Q: A tryptophan sits beside a tyrosine on a loop of this target, a protein tyrosine phosphatase from Spirochaetota. The binder is a 94-residue minibinder.

Target: MYNVMFICTGNICRSPLAHAVMEQLVKEQGLEKSVSVDSSGTDAWHSGEMTDSRMRTTAARHGVKVHHRAQRLSAADFAKFNLLLVMDSQNYRNAVSLAKTPQERDKVKMFREFDPQGTGDVPDPWYGDMTDFETVWTMVDRTCRALLDEIKTRI

Starting binder: MSLEEELNEFKKQFEEIHKIIKKYREYMEKEDLRELRILMQEINALLHKGFRALKEGDDESLKKYLEKLKKVLKKAEEFLSKVIVKVKEKYGFN

Here is the predicted structure of the unmutated complex.
Amino acid sequence: MYNVMFICTGNICRSPLAHAVMEQLVKEQGLEKSVSVDSSGTDAWHSGEMTDSRMRTTAARHGVKVHHRAQRLSAADFAKFNLLLVMDSQNYRNAVSLAKTPQERDKVKMFREFDPQGTGDVPDPWYGDMTDFETVWTMVDRTCRALLDEIKTRI
Amino acid sequence: MSLEEELNEFKKQFEEIHKIIKKYREYMEKEDLRELRILMQEINALLHKGFRALKEGDDESLKKYLEKLKKVLKKAEEFLSKVIVKVKEKYGFN
Repeated sequence: MYNVMFICTGNICRSPLAHAVMEQLVKEQGLEKSVSVDSSGTDAWHSGEMTDSRMRTTAARHGVKVHHRAQRLSAADFAKFNLLLVMDSQNYRNAVSLAKTPQERDKVKMFREFDPQGTGDVPDPWYGDMTDFETVWTMVDRTCRALLDEIKTRI
Repeated sequence: MSLEEELNEFKKQFEEIHKIIKKYREYMEKEDLRELRILMQEINALLHKGFRALKEGDDESLKKYLEKLKKVLKKAEEFLSKVIVKVKEKYGFN
């Protein structure tokens, strides 16, 4: 089983979307027994909250159902997951601060390292409008497709 | 007030600001939301640095982060107050 975790700040917009998109791609390609997906946030203050309704609406327009309650990234996740994908550089710094060994730190990568259109941050849409949510959708969908292709070379 | 108590008080202020933004965000202008995002991202980063310094017992760094937090929180509260006045005048909230 290859285990992937997506990480943003609150786990209510960016990382739940990537989680849902990747799960759907894994299912569509018949990889459920080979690839497992989860998501978390570097902050706890949204823990237990449902994914932001604007993000759920945007995903649904593209045929993706998001049904995830926010959870906080924990030190135990470094043992459970093969790859920890952070949405922005602040998430990167906060995630690596929980790593206990160089091997655990090496599991943390910027999500958009797998983006065929270029690296960088996935912008936080929470303070924006539906255009910002669509921008996040486009980046996440594109990057998850390339990411799954890469993961398939590792399983 | 201890350094830890002060840090936790700033965390509570941050959370209160966030709740107010969430309540009124659909009525706010895009440019105001962009500015609030910048301020809130800075406060959040400083809170993380402060709690790390607290855990590591690095009181010198923690004092520095608390001074920065005080300034940015004041700026965010003042800006948010102005935005809320505009929203209430435009949409008739009390």

How do they meet?

A: The binder's first helix lies against the target's Trp45 and Trp126, its second reaches Asp43, and both touch Tyr127. All structures and outcomes here are computed, with no experiment behind them.

Q: What does Glu15→Lys do in the binder's first helix?

A: It is predicted to strengthen binding, and this mutant becomes the working design. Glu15 only grazes the target's Trp45, whereas lysine rests against it, perhaps using its long carbon chain. Binder Arg25 also gains a hydrogen bond to the target's Trp126 backbone.

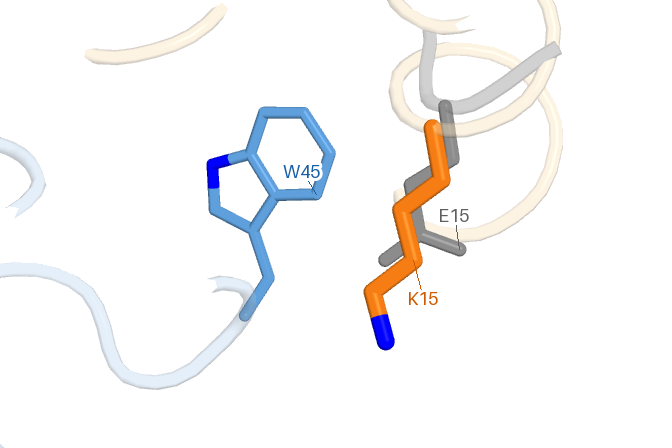
Glu15→Lys beside Trp45, with the old side chain gray, the new one orange and target residues blue. Each close-up shows one of several predicted models, with close polar atoms joined by dashes; only those that persist from model to model count as bonds in the text.

Q: And His18→Met, along the same helix?

A: The modelled interface deteriorates sharply. His18 lies against the target's Trp126, and with methionine the binder cannot be placed reliably. A flexible chain may be a poor substitute for a flat ring there.

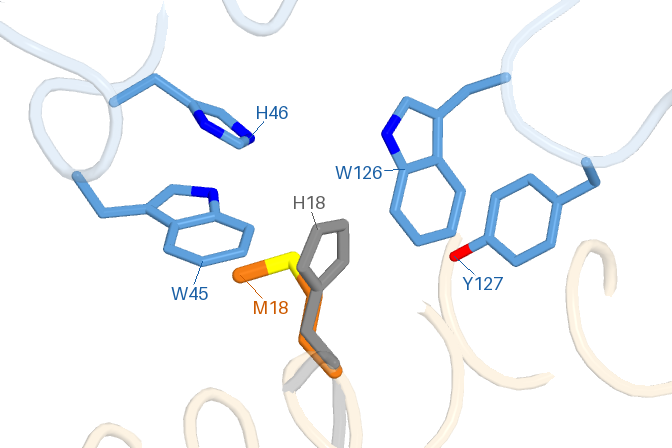
His18→Met overlaid on the earlier pose, with target Trp45, His46, Trp126 and Tyr127.

Q: What about Lys30→Glu with Ala45→Leu, both in the second helix?

A: The pair comes out far behind in the prediction, with no dependable pose. Binder Lys30 only brushes the target's Asp129, and binder Ala45 its Gln90. Glutamate might repel the aspartate, or leucine might crowd the glutamine, but their effects cannot be separated.

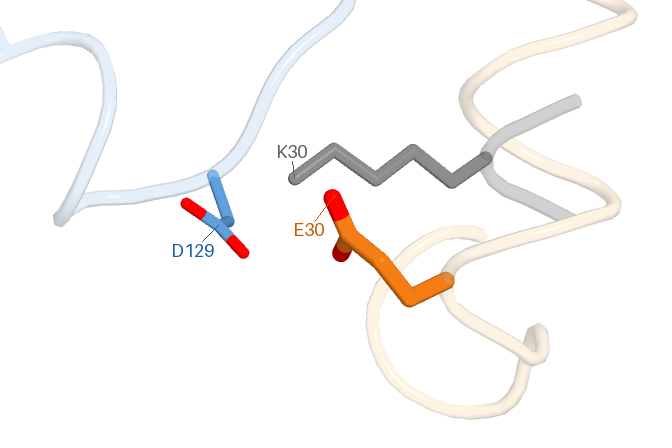
Lys30→Glu near target Asp129.

Q: How does Arg37→Gln fare in the second helix?

A: It is predicted to strengthen binding greatly and joins the working design. Like arginine, glutamine lies against the target's Tyr127, but it adds a hydrogen bond to the Asp124 backbone. Its smaller amide tip seems to fit that spot better.

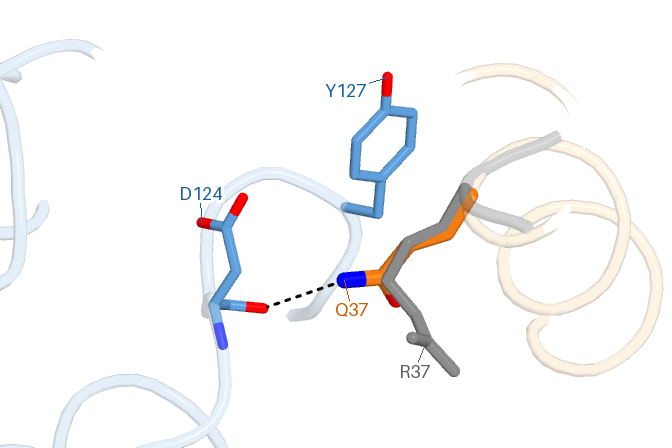
Arg37→Gln with target Asp124 and Tyr127.

Q: Next is Arg25→Trp, in the first helix.

A: This is predicted to be severely damaging. Arg25 leans on the target's Trp126 and hydrogen-bonds to its backbone, despite the like charge of target Arg54 nearby. The mutant has no trustworthy pose; a rigid ring probably cannot reproduce arginine's reach.

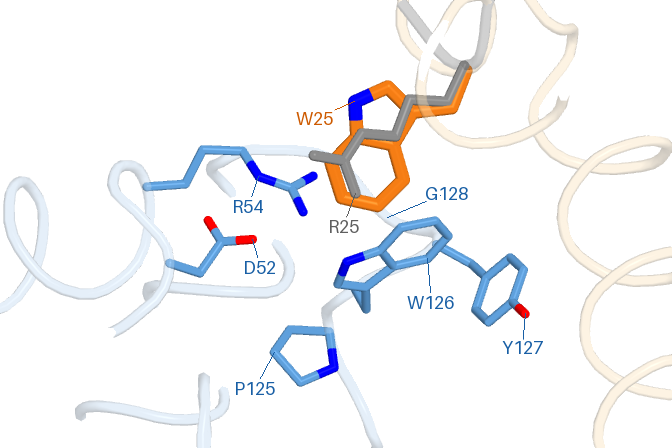
Arg25→Trp overlaid on the earlier pose, with target Asp52, Arg54, Trp126 and Tyr127.

Q: What happens with Phe14→Asp?

A: Predicted binding weakens markedly. Phe14 covers the target's Trp45, while aspartate makes no lasting contact, and binder Gln37 loses its bond to the target's Asp124 too. A short, charged group presumably cannot replace contact between aromatic rings.

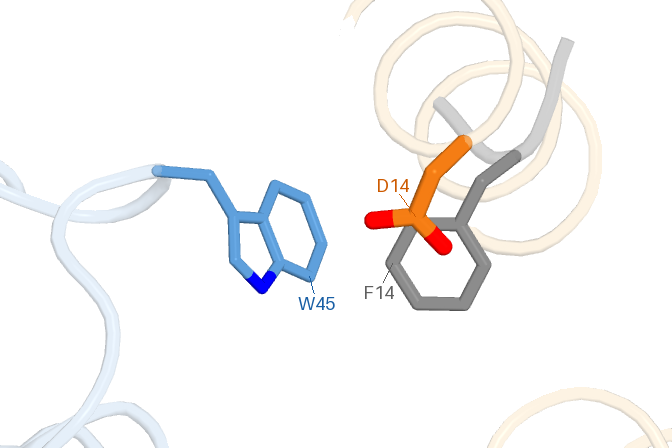
Phe14→Asp beside target Trp45.

Q: What does His18→Met do now that the binder carries Gln37?

A: Again it falls far behind in the prediction. The binder's placement becomes uncertain once histidine no longer meets the target's Trp126, so the gain at position 37 does not compensate.

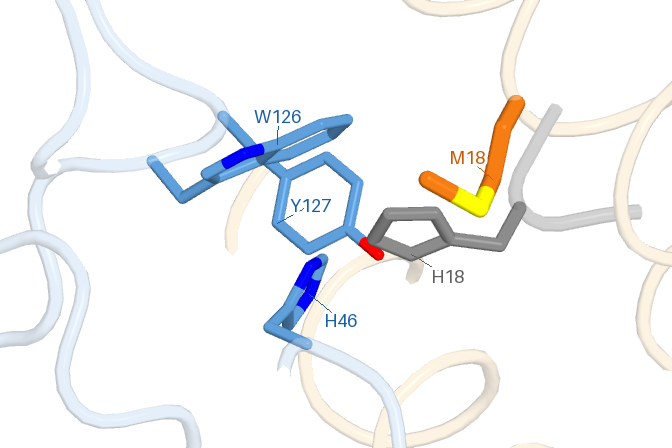
His18→Met with target His46, Trp126 and Tyr127.

Q: And Leu36→Arg, in the second helix?

A: The modelled interface deteriorates badly, leaving no reliable pose. Leu36 hardly reaches the target's Tyr127, so lost contact explains little. A long, charged side chain may disturb the binder's own packing.

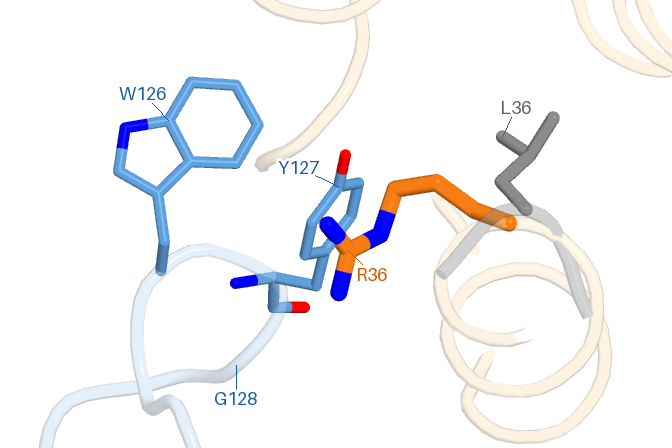
Leu36→Arg overlaid on the earlier pose, with target Trp126, Tyr127 and Gly128.

Q: Further along that helix, what of Asn44→Tyr?

A: It is predicted to weaken binding greatly. Asn44 hydrogen-bonds to the target's Asp43, and the tyrosine mutant cannot be positioned with confidence. The ring may be too large for a spot that suits a compact polar group.

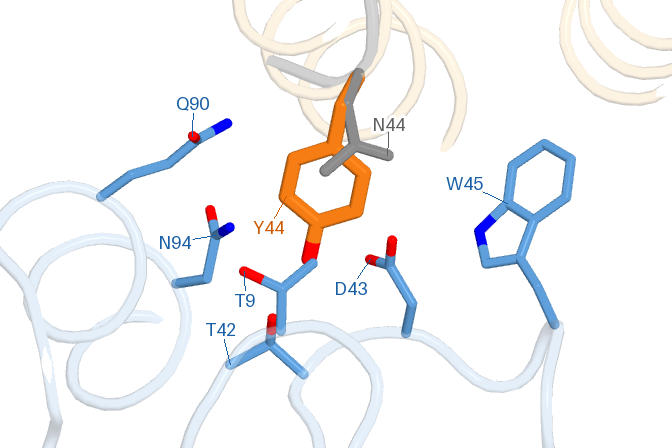
Asn44→Tyr overlaid on the earlier pose, with target Thr42, Asp43, Trp45, Gln90 and Asn94.

Q: Suppose Lys22→Arg comes with Gln37→Tyr.

A: Together they are predicted to be very damaging, and no convincing pose emerges. Lys22 rests on the target's Trp126, while Gln37 engages its Asp124 and Tyr127. Tyrosine could be too bulky, but either substitution might be responsible.

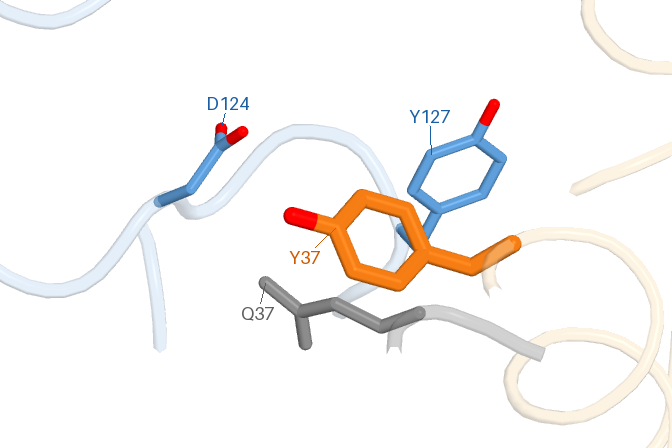
Gln37→Tyr with target Asp124 and Tyr127.

Q: What about Leu47→Ile, in the second helix?

A: It is predicted to be tolerated, with essentially no change, and the working design keeps leucine. Neither of these similar hydrophobic side chains makes sustained contact with the target.

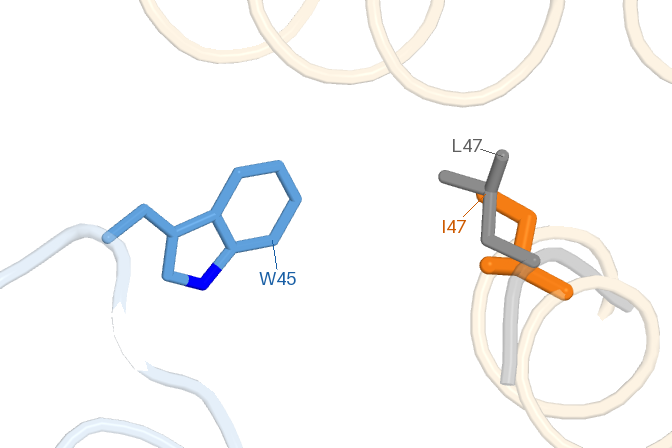
Leu47→Ile shown with target Trp45.

Q: And Lys22→Glu together with Lys30→Leu?

A: This mutant comes out far behind in the prediction, its pose unresolved. It removes the lysine lying on the target's Trp126 and the one skimming its Asp129 and Asp132. Losing positive charge near an acidic loop may hurt, though neither substitution is tried alone.

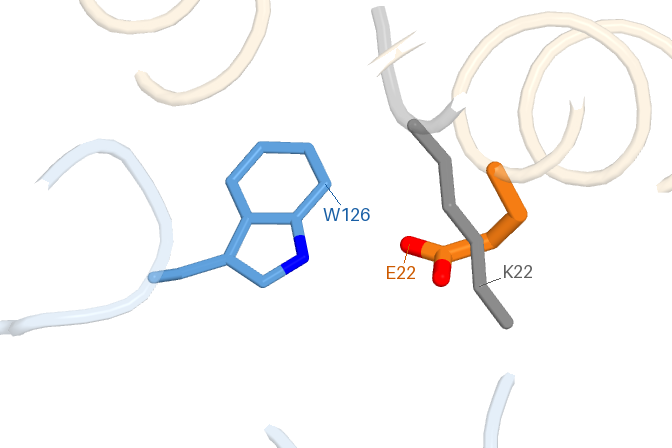
Lys22→Glu beside target Trp126.

Q: How does Gln37→Trp do?

A: Predicted binding drops steeply. Glutamine fits against the target's Tyr127 while bonding to the Asp124 backbone, but tryptophan yields no credible pose. This suggests too little room for a large ring, consistent with the paired mutant containing Tyr37.

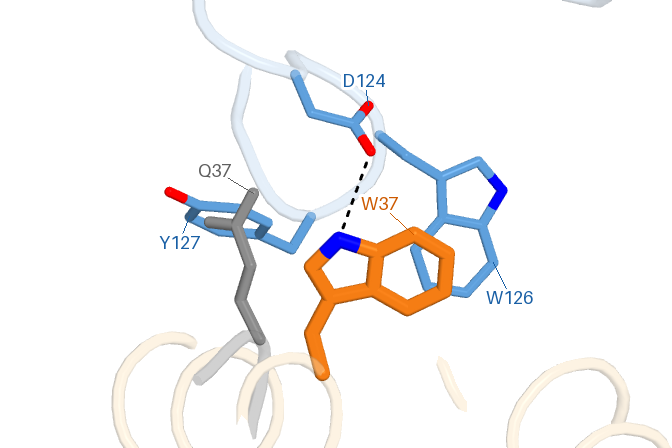
Gln37→Trp with target Asp124, Trp126 and Tyr127.

Q: What does Arg25→Asp do?

A: It is predicted to be highly damaging, and the binder's position becomes uncertain. Aspartate removes the like charge beside the target's Arg54, but would put one near its Asp52. Since tryptophan also fares poorly, arginine's combination of length, charge and hydrogen bonding to target Trp126 probably matters.

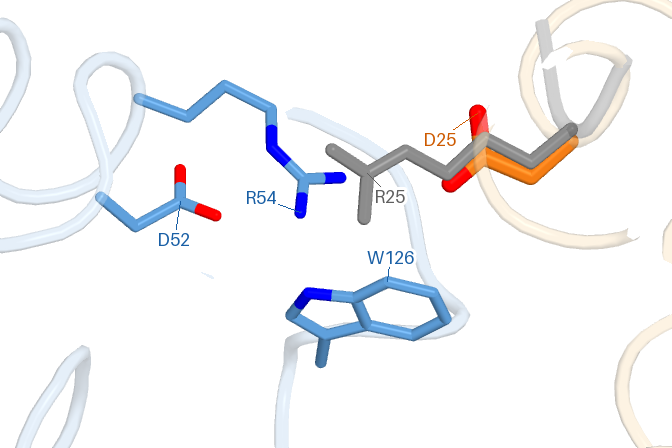
Arg25→Asp overlaid on the earlier pose, with target Asp52, Arg54 and Trp126.

Q: And Ile21→Leu, in the first helix?

A: The modelled interface deteriorates drastically. Ile21 nestles against the target's Trp126 and Tyr127, whereas leucine gives no secure pose. The two are equal in size but branch differently, so exact shape may matter here.

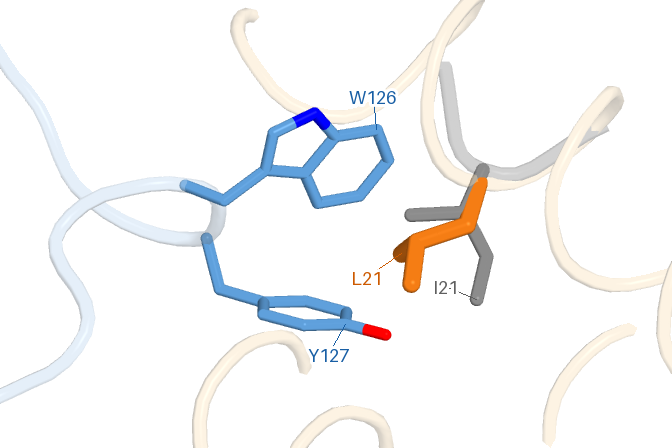
Ile21→Leu overlaid on the earlier pose, with target Trp126 and Tyr127.

Q: What about Lys15→Pro with Gln41→Arg?

A: The pair is predicted to be advantageous, and both enter the working design. Proline keeps the contact with the target's Trp45. Gln41 only grazes the target's Gln90, but arginine lies against it, hydrogen-bonds with it through both side chain and backbone, and forms a salt bridge with target Asp88. Those contacts could explain the gain, especially as proline usually strains a helix, but neither substitution is isolated.

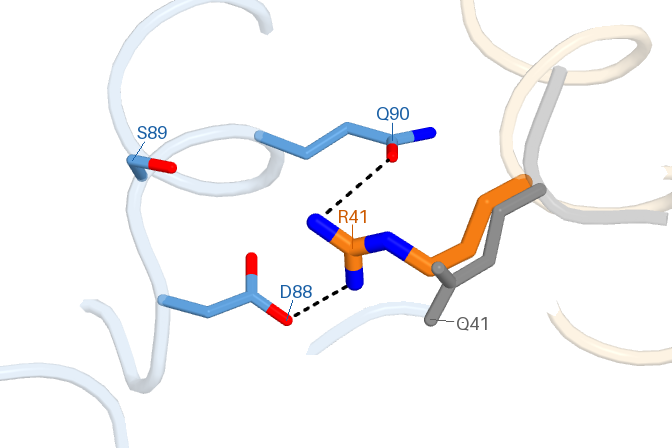
Gln41→Arg with target Asp88, Ser89 and Gln90.

Q: How does Gln37→Lys compare?

A: It comes out level in the prediction, so glutamine stays. Lysine preserves both the bond to the target's Asp124 backbone and the contact with Tyr127. A slim hydrogen-bond donor, charged or not, seems to suffice, although arginine does not make that bond.

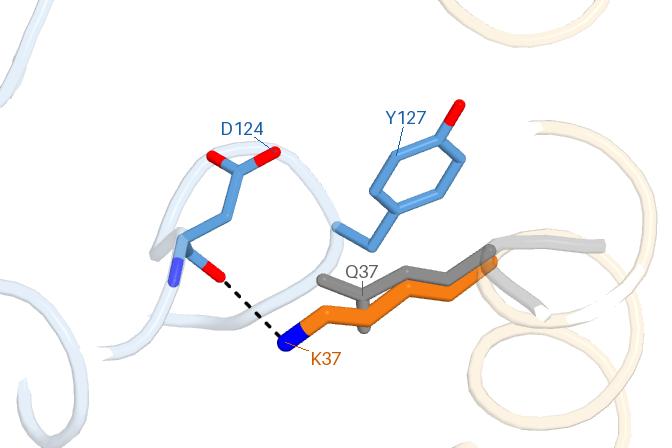
Gln37→Lys with target Asp124 and Tyr127.

Q: And Met40→Glu, in the second helix?

A: It is predicted to weaken binding, so methionine stays. Glutamate still touches the target's Tyr127 and even hydrogen-bonds to it, but binder Ile21 loses contact with that ring. The new bond probably does not repay the cost of putting charge in a hydrophobic cluster.

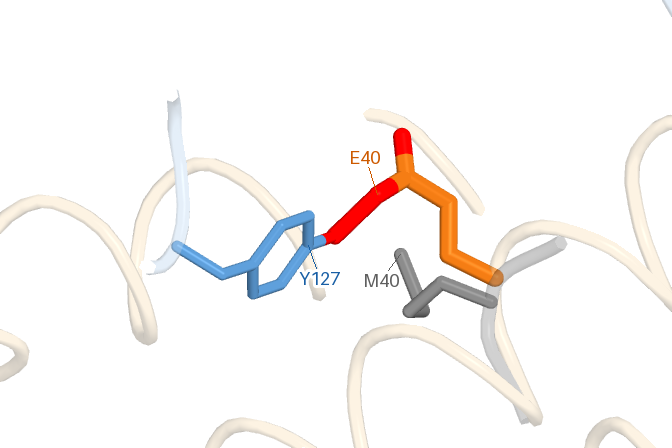
Met40→Glu beside target Tyr127.

Q: Which design is best overall?

A: The one carrying Glu15→Pro, Arg37→Gln and Gln41→Arg. It comes out far ahead of the start in the prediction, with a confidently modelled interface.

Final binder: MSLEEELNEFKKQFPEIHKIIKKYREYMEKEDLRELQILMREINALLHKGFRALKEGDDESLKKYLEKLKKVLKKAEEFLSKVIVKVKEKYGFN

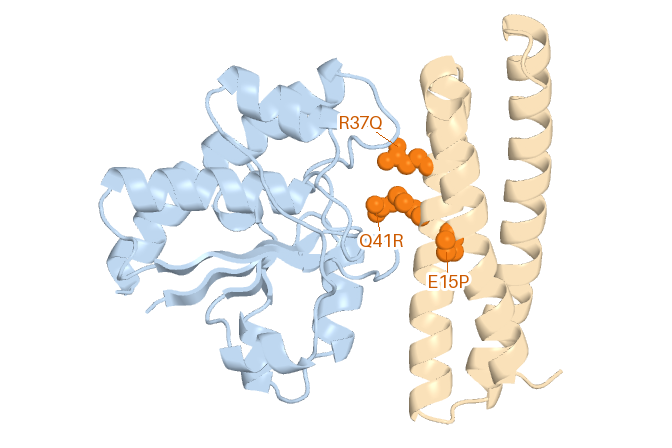
The final complex, with the target pale blue, the binder pale orange and side chains that differ from the start as orange spheres.

Q: What does this target want from a binder?

A: The predictions favor close-fitting cover for its aromatic residues. The target's Trp45 takes the binder's aromatic Phe14, with Pro15 alongside. Its Trp126 takes the ring of His18, branched Ile21 and the long chains of Lys22 and Arg25, the last also bonding to that backbone and pairing with target Asp52. Its Tyr127 is flanked by hydrophobic Ile21, Leu33 and Met40.

Around this core, they favor well-placed hydrogen-bond donors: glutamine or lysine at binder position 37 for the target's Asp124 backbone, and Asn44 and His48 for its Asp43. Binder Arg41 suits the target's Asp88 and Gln90, though its benefit appears only alongside Pro15.

They disfavor bulky rings at binder positions 25, 37 and 44, acidic side chains at 14, 25 and 40, and arginine at 36 or 37. Even the modest swaps to methionine at 18 and leucine at 21 are predicted to be costly.